The target is a tetratricopeptide repeat protein from Planctomycetia, possibly a single domain of it. Its binding site is a mostly helical surface that mixes hydrophobic and charged side chains.

Target sequence: MPPRDSTFSPGYDATVRGLRELHRLTVAGRLDSPEADAIRDVTDAPWEALTEVEKKRIAGLSEDLYSMTDPPREPIEEVEDRFLDVIAEILYPSRGHAPDGLLEQLRRWKDELDPALLSYLRGQIWLRTGDLATAALFFKHAFELRPGNKEYFIWYQVTRKAESRERVAALP

Starting design: MSREERRERRKEEARARNKRRKDELDDKYLAPLMAQYEKIDANPGDEEAEDKGFDLMIKTVDADQEVTHKIYEDRRRELRR

Predicted complex (target, then binder):
């Protein structure tokens, strides 16, 4: 697995954690709660410390996370030919391709790709950034949409186990 | 044989080939890794089970990426014909 990108602004991790917490509350039906307001409040200062590139990435992540709480779209069994080059680029180790560009491309196609495949591809991109917790959310969603898919299940489990080791290693 | 019939035959051959690749991936790697994870979860602190799981995980990730690469590269190659 690729190493985590370590050059983020000081508020980046706190902002992404805030988005993941808001996602949990959205899934629980508590987005309009005092808990959600508190998360938004504590995220304001970290957000203001971000670069414009980081803000754009995080705005995109917010959109992608909310899309996972919408009612599921109908499955799409075939991948159209026009998507193959981008999908191949996501699934192969590739040098020089920016995660943000790939995520933006997937957003343009969000209604034209199988919803489980879309979440799986997002998980693979976030895994490349080293953000295991965010990747696991997307892999979990792919598995929930297609529970018979061993590949989605394994990538979710591999990522969750790697994240757990990272959290333990980070404890003082 | 018509152009349309040849096209459908190539699609059927690709599906069969990819099914064999996926079945082999499942049998040799995905199912054994799932079983090993169950064993690890059932036996907390078993370092040998953890080490075996880690080794099998690396092999499984590599095999999954290789199979995925072949499937998508074959299809991309066909589209360029």
């Amino acid at each position: 697995m690729p190493p985590r990108d370590s050059t983020f602004s000081p508020g980046y991790d706190a902002t992404v954690r805030g988005l993941r917490e808001l996602h949990r509350l959205t899934v629980a039906g508590r987005l309009d709660s005092p808990e959600a307001d508190a998360i938004r409040d504590v995220t304001d200062a970290p957000w203001e410390a971000l670069t414009e590139v980081e803000k754009k990435r995080i705005a995109g992540l917010s959109e992608d996370l909310y899309s996972m709480t919408d009612p599921p779209r109908e499955p799409i069994e075939e991948v159209e030919d026009r998507f193959l080059d981008v999908i191949a680029e996501i699934l192969y180790p590739s040098r020089g391709h920016a995660p943000d560009g790939l995520l933006e491309q997937l957003r343009r196609w969000k209604d034209e790709l199988d919803p489980a495949l879309l979440s799986y591809l997002r998980g693979q991109i976030w895994l490349r950034t080293g953000d295991l917790a965010t990747a696991a959310l997307f892999f979990k969603h792919a598995f929930e949409l297609r529970p018979g898919n061993k590949e989605y299940f394994i990538w979710y489990q591999v990522t969750r186990k790697a994240e757990s080791r990272e959290r333990v290693a980070a404890l003082p | 044989m018509s152009r349309e019939e040849r096209r459908e035959r190539r699609k059927e051959e690709a599906r069969a080939r990819n099914k064999r690749r996926k079945d082999e991936l499942d049998d040799k790697y995905l199912a054994p890794l799932m079983a090993q994870y169950e064993k690890i979860d059932a036996n907390p602190g078993d370092e040998e089970a953890e080490d075996k799981g880690f080794d099998l995980m690396i092999k499984t990730v590599d095999a999954d990426q290789e199979v995925t690469h072949k499937i998508y590269e074959d299809r991309r190659r066909e589209l360029r014909r």

The starting design, an 81-residue minibinder, lays two helices across two target stretches, Val79 to Tyr92 and Lys150 to Arg165. All structures and effects on binding here come from computer modelling rather than measurement. Each variant is compared with the working design, the best so far, and all mutations are in the binder.

Q: Arg80, on helix 2, has no steady contact with the target. What does R80K do?

A: It is predicted to be neutral, so the working design stands. Lysine keeps the charge and likewise stays clear of the target.

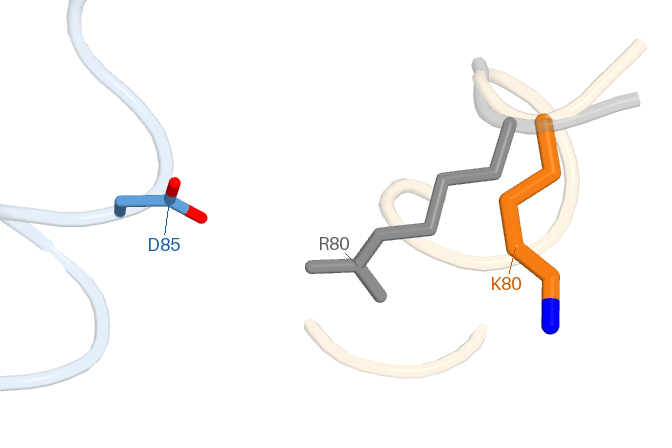
R80K near target Asp85, with the old side chain gray, the new one orange and target residues blue. Throughout, dashed lines are the polar contacts of just the one model drawn; some don't hold up in repeat predictions, and the text doesn't count them.

Q: Tyr37, on helix 1, rests against target Gln157 and Lys161. How does Y37E fare?

A: It is predicted to stabilize the complex and is carried forward. Glu37 forms a salt bridge with Lys161. Binder Asp51 also pairs with target Arg165, and binder Phe54 settles against Lys161 and Ala162, while binder Met34 loses some packing. The gain may reflect both charge pairing and a better seating of helix 2.

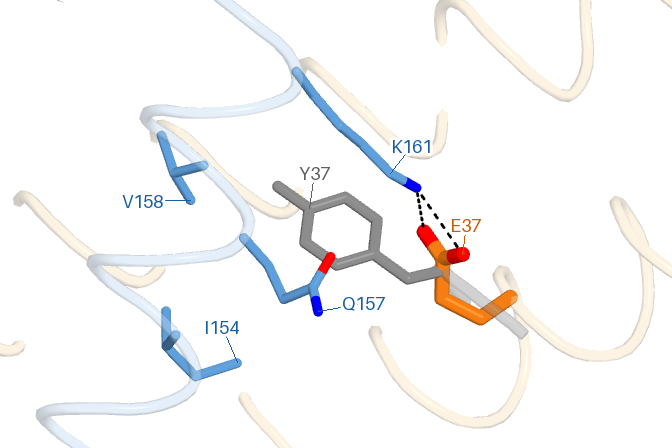
Y37E with target Ile154, Gln157, Val158 and Lys161.

Q: On helix 2, Tyr72 covers target Leu84, Ile87 and Leu91. Arg75 touches Leu84, pairs with Asp81 and hydrogen-bonds to the Val79 backbone. What follows from Y72R with R75Y?

A: The pair is predicted to be strongly deleterious. No reliable binding pose emerges. Placing a charge on a hydrophobic patch is a plausible cause, though neither mutation is tested alone.

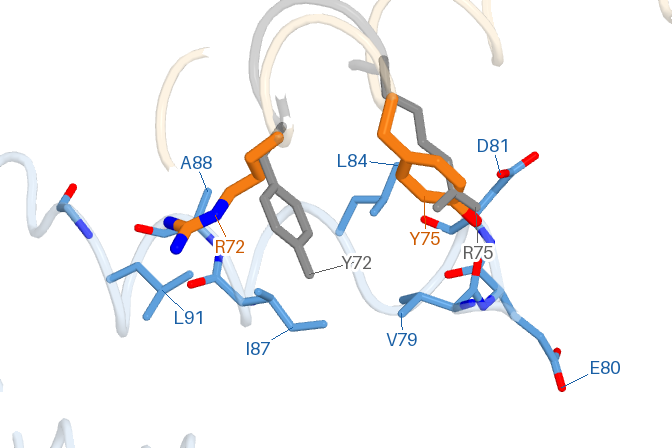
Y72R and R75Y laid onto the earlier pose, with target Val79, Asp81, Leu84, Ile87 and Leu91.

Q: Arg6 lies away from the interface, Phe54 contacts target Lys161, Ala162 and Arg165, and Tyr72 covers its hydrophobic patch. What about R6E, F54I and Y72R?

A: This variant is predicted to destabilize the complex greatly. Again the binder cannot be placed with confidence. The recurrence of Y72R casts suspicion on it, but losing the Phe54 ring could also matter.

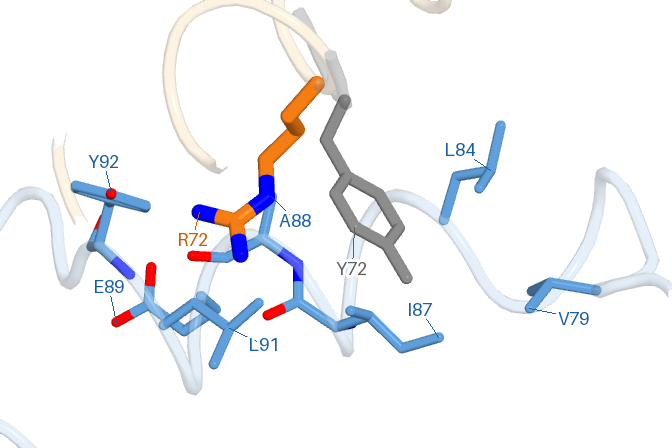
Y72R laid onto the earlier pose, with target Leu84, Ile87, Ala88 and Leu91.

Q: Leu30 touches target Lys150 and Ile154, Glu37 pairs with Lys161, and Arg76 lies across Leu84 and Ala88 while pairing with Asp85. What is the effect of L30M, E37R and R76S?

A: A large destabilization is predicted. Met30 keeps only Ile154, Arg37 grazes Phe153, and Ser76 touches Leu84 and hydrogen-bonds to Asp85. Lost salt bridges and thinner packing probably add up, but their shares cannot be separated.

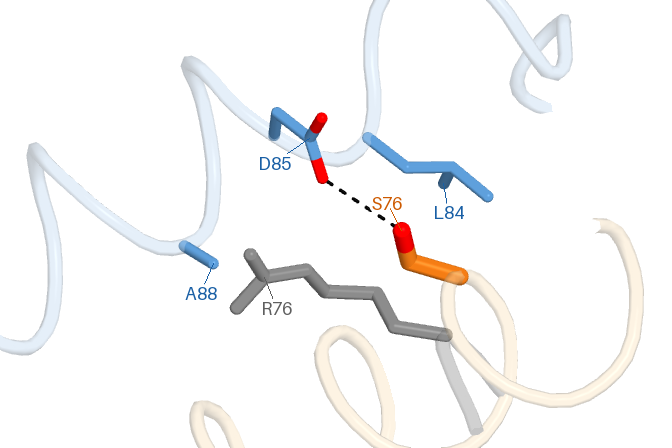
R76S with target Leu84, Asp85 and Ala88.

Q: Asp64, on helix 2, hydrogen-bonds to target Trp155 and sits against the similarly charged Glu151. How does D64K compare?

A: It is predicted to be highly deleterious. Lys64 touches Glu151 without forming a salt bridge, and the hydrogen bond disappears. On helix 1, Lys22 and Asp26 lose their salt bridges to target Glu151 and Lys150. The lysine may upset the surrounding charge network.

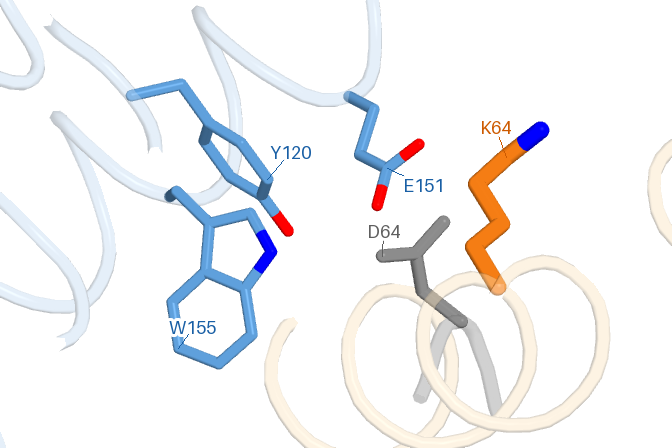
D64K with target Tyr120, Glu151 and Trp155.

Q: What happens when the same Asp64, between target Glu151 and Trp155, undergoes D64S?

A: This is predicted to destabilize the complex, though less severely. Ser64 hardly reaches Glu151 and makes no bond to Trp155. Removing the like charge seems insufficient when nothing replaces the lost contacts.

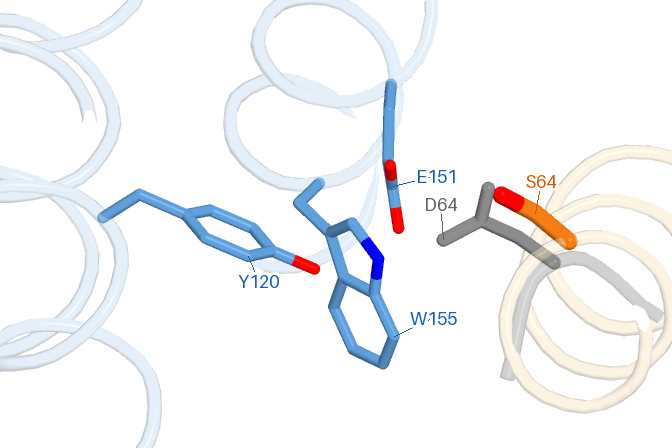
D64S with target Tyr120, Glu151 and Trp155.

Q: Asp26 pairs with target Lys150, Phe54 lies against Lys161, Ala162 and Arg165, and Leu79 touches Asp81. What do D26E, F54I and L79M do?

A: Together they are predicted to be strongly deleterious. Glu26 keeps the salt bridge and Met79 adds contact with Leu84, but Ile54 only brushes Arg165, which loses its pairing with binder Asp51. The missing ring is the likeliest cause, although F54I is not isolated.

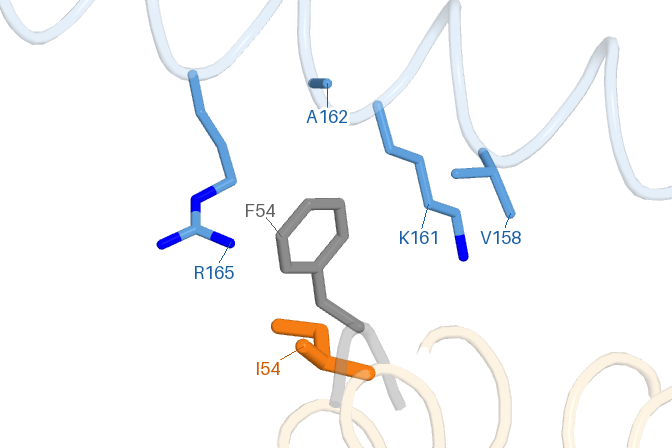
F54I with target Val158, Lys161, Ala162 and Arg165.

Q: Met34 grazes target Phe153 and Ile154, Glu66 grazes Tyr92, and Arg75 engages Val79, Asp81 and Leu84. How do M34Q, E66M and R75E fare?

A: The combination is predicted to be deleterious. Gln34 and Met66 make no lasting contact, and Glu75 retains only a light touch on Leu84. Repulsion between Glu75 and target Asp81 may contribute.

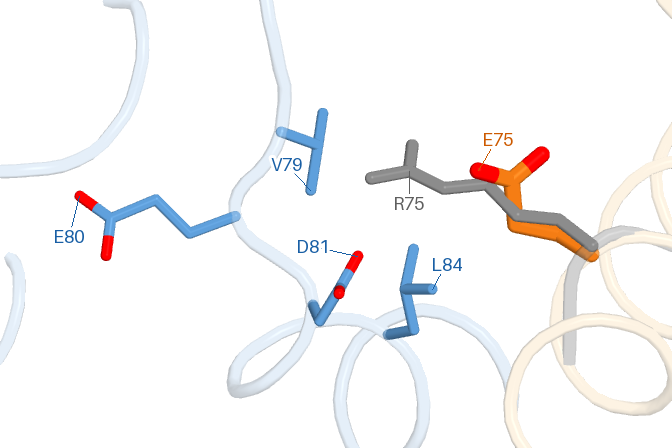
R75E with target Val79, Glu80, Asp81 and Leu84.

Q: Glu66 only skims target Tyr92. What does E66Q do by itself?

A: The prediction is neutral, and the mutation is not kept. Gln66 loses that faint contact, which apparently contributes little.

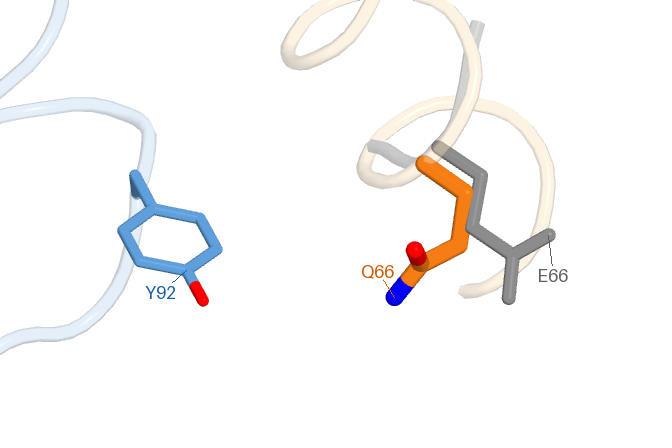
E66Q with target Tyr92.

Q: Met57, on helix 2, nestles against target Val158 and Lys161. What comes of M57F?

A: It is predicted to destabilize the complex severely. No dependable pose is found. A rigid ring probably cannot fit where the slender, flexible methionine does.

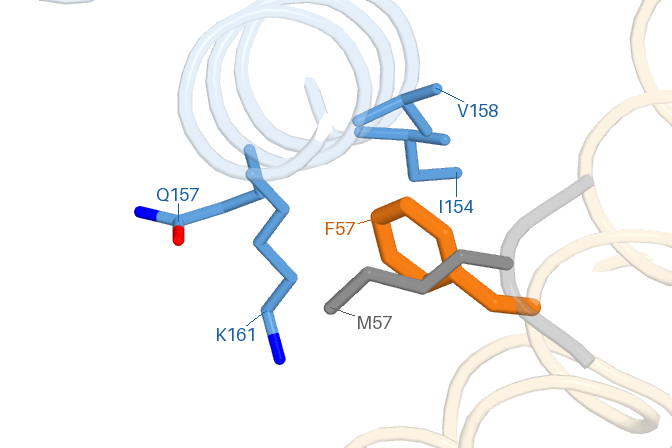
M57F with target Ile154, Gln157, Val158 and Lys161.

Q: On helix 1, Lys22 pairs with target Glu151, and Leu30 touches Lys150 and Ile154. What about K22Y with L30F?

A: The pair is predicted to be beneficial and joins the working design. Tyr22 makes no steady contact, while Phe30 keeps the leucine's partners. Binder Met57 now reaches Ile154, and binder Thr68 shifts its hydrogen bond from Glu151 to Tyr92. Fuller packing around Ile154 may explain the gain, but neither mutation can take sole credit.

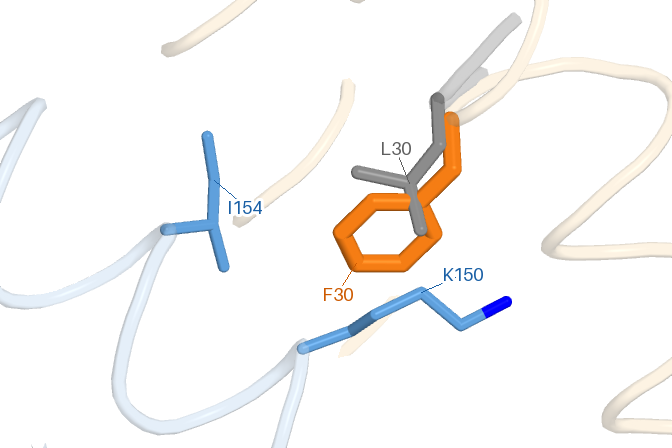
L30F with target Lys150 and Ile154.

Q: Arg77, on helix 2, has no regular partner on the target. What does R77E do?

A: It is predicted to be neutral and is left behind. Glu77 also stays out of contact, which probably explains why the charge reversal is tolerated.

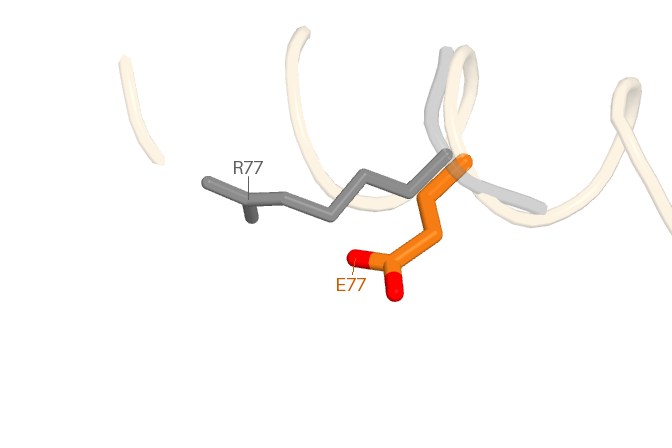
R77E, with no target residue close enough to be drawn.

Q: Phe30 lies on target Lys150 and Ile154, and Glu37 now only brushes Lys161. How do F30H and E37K compare?

A: Essentially no change in stability is predicted, so the working design stands. His30 keeps the same partners, and Lys37 has none. Position 37 apparently contributes little in this background, so an acid there is not always needed.

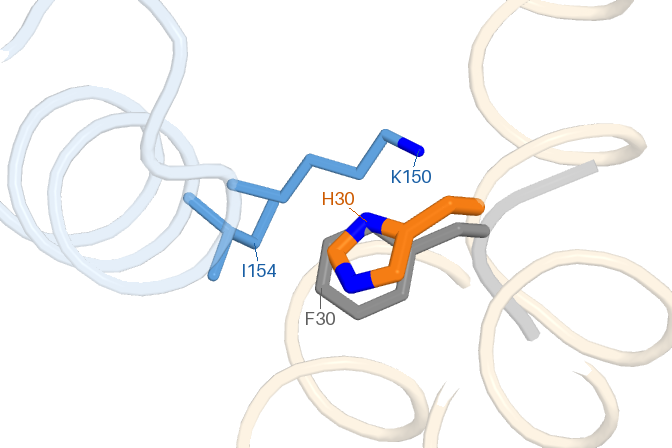
F30H with target Lys150 and Ile154.

Q: Asp64 contacts target Glu151 and Trp155, Thr68 hydrogen-bonds to Tyr92, and Leu79 touches Asp81. What follows from D64Y, T68N and L79A?

A: This variant is predicted to stabilize the complex and becomes the working design. Tyr64 lies against Glu151, Asn68 hydrogen-bonds to it, and Ala79 still touches Asp81. Binder Phe54 gains Val158, while Met57 and Val61 lose some packing. The Trp155 hydrogen bond is gone, so it is dispensable here. A large, uncharged neighbor plus a hydrogen-bond donor may suit Glu151, though the mutations are only tested together.

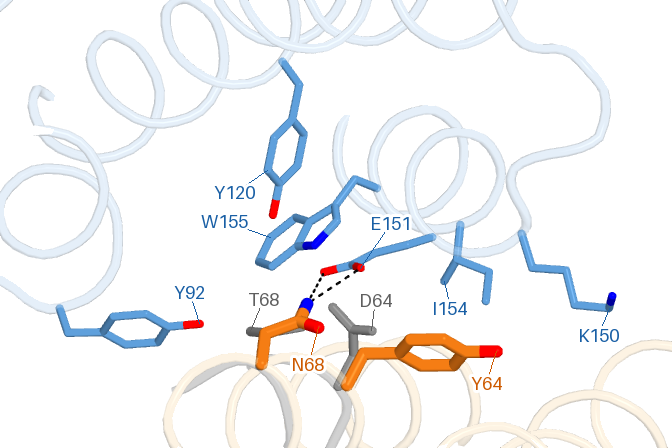
D64Y and T68N with target Tyr92, Glu151, Ile154 and Trp155.

Q: Arg75 still engages target Val79, Asp81 and Leu84. What does R75K do?

A: It is predicted to be neutral and is not adopted. Lys75 keeps the Leu84 contact but loses the salt bridge and backbone hydrogen bond. Length and positive charge may matter more than those particular bonds.

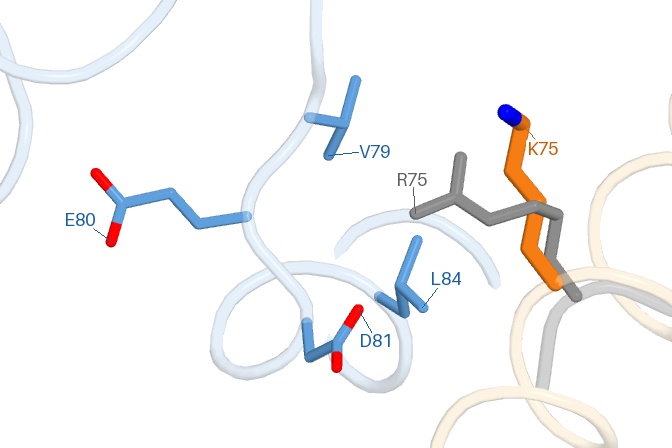
R75K with target Val79, Glu80, Asp81 and Leu84.

The best design carries K22Y, L30F, Y37E, D64Y, T68N and L79A. It is predicted to form a far more stable complex than the starting design, with a confidently modelled interface.

Final design: MSREERRERRKEEARARNKRRYDELDDKYFAPLMAQEEKIDANPGDEEAEDKGFDLMIKTVDAYQEVNHKIYEDRRREARR

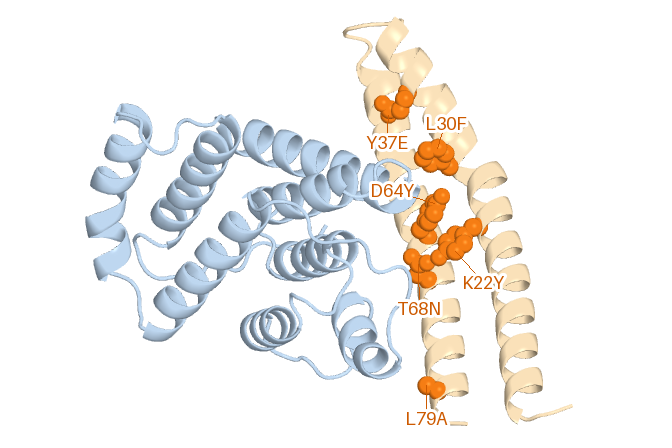
The final complex, with the target pale blue, the binder pale orange and side chains that differ from the start as orange spheres.

For this target, the predictions favor a closely packed center edged with complementary charges. The binder does best with flexible Met57 against target Val158 and with aromatic rings at 54 (over Val158 to Arg165) and 72 (over Leu84, Ile87 and Leu91). A ring also suits position 30, beside Ile154, although the evidence for all these rings comes from combined mutations. Target Glu151 is well served by binder Tyr64 and Asn68 together.

At the edges, the favored design sets binder Asp26, Glu37 and Asp51 against target Lys150, Lys161 and Arg165, though position 37 can be forgiving. Long, positive side chains at 75 and 76 face target Asp81 and Asp85. Positions 66, 77 and 80 tolerate the changes tried. The predictions argue against phenylalanine at 57 and lysine or serine at 64, and less directly against arginine at 72, isoleucine at 54, glutamate at 75 and serine at 76.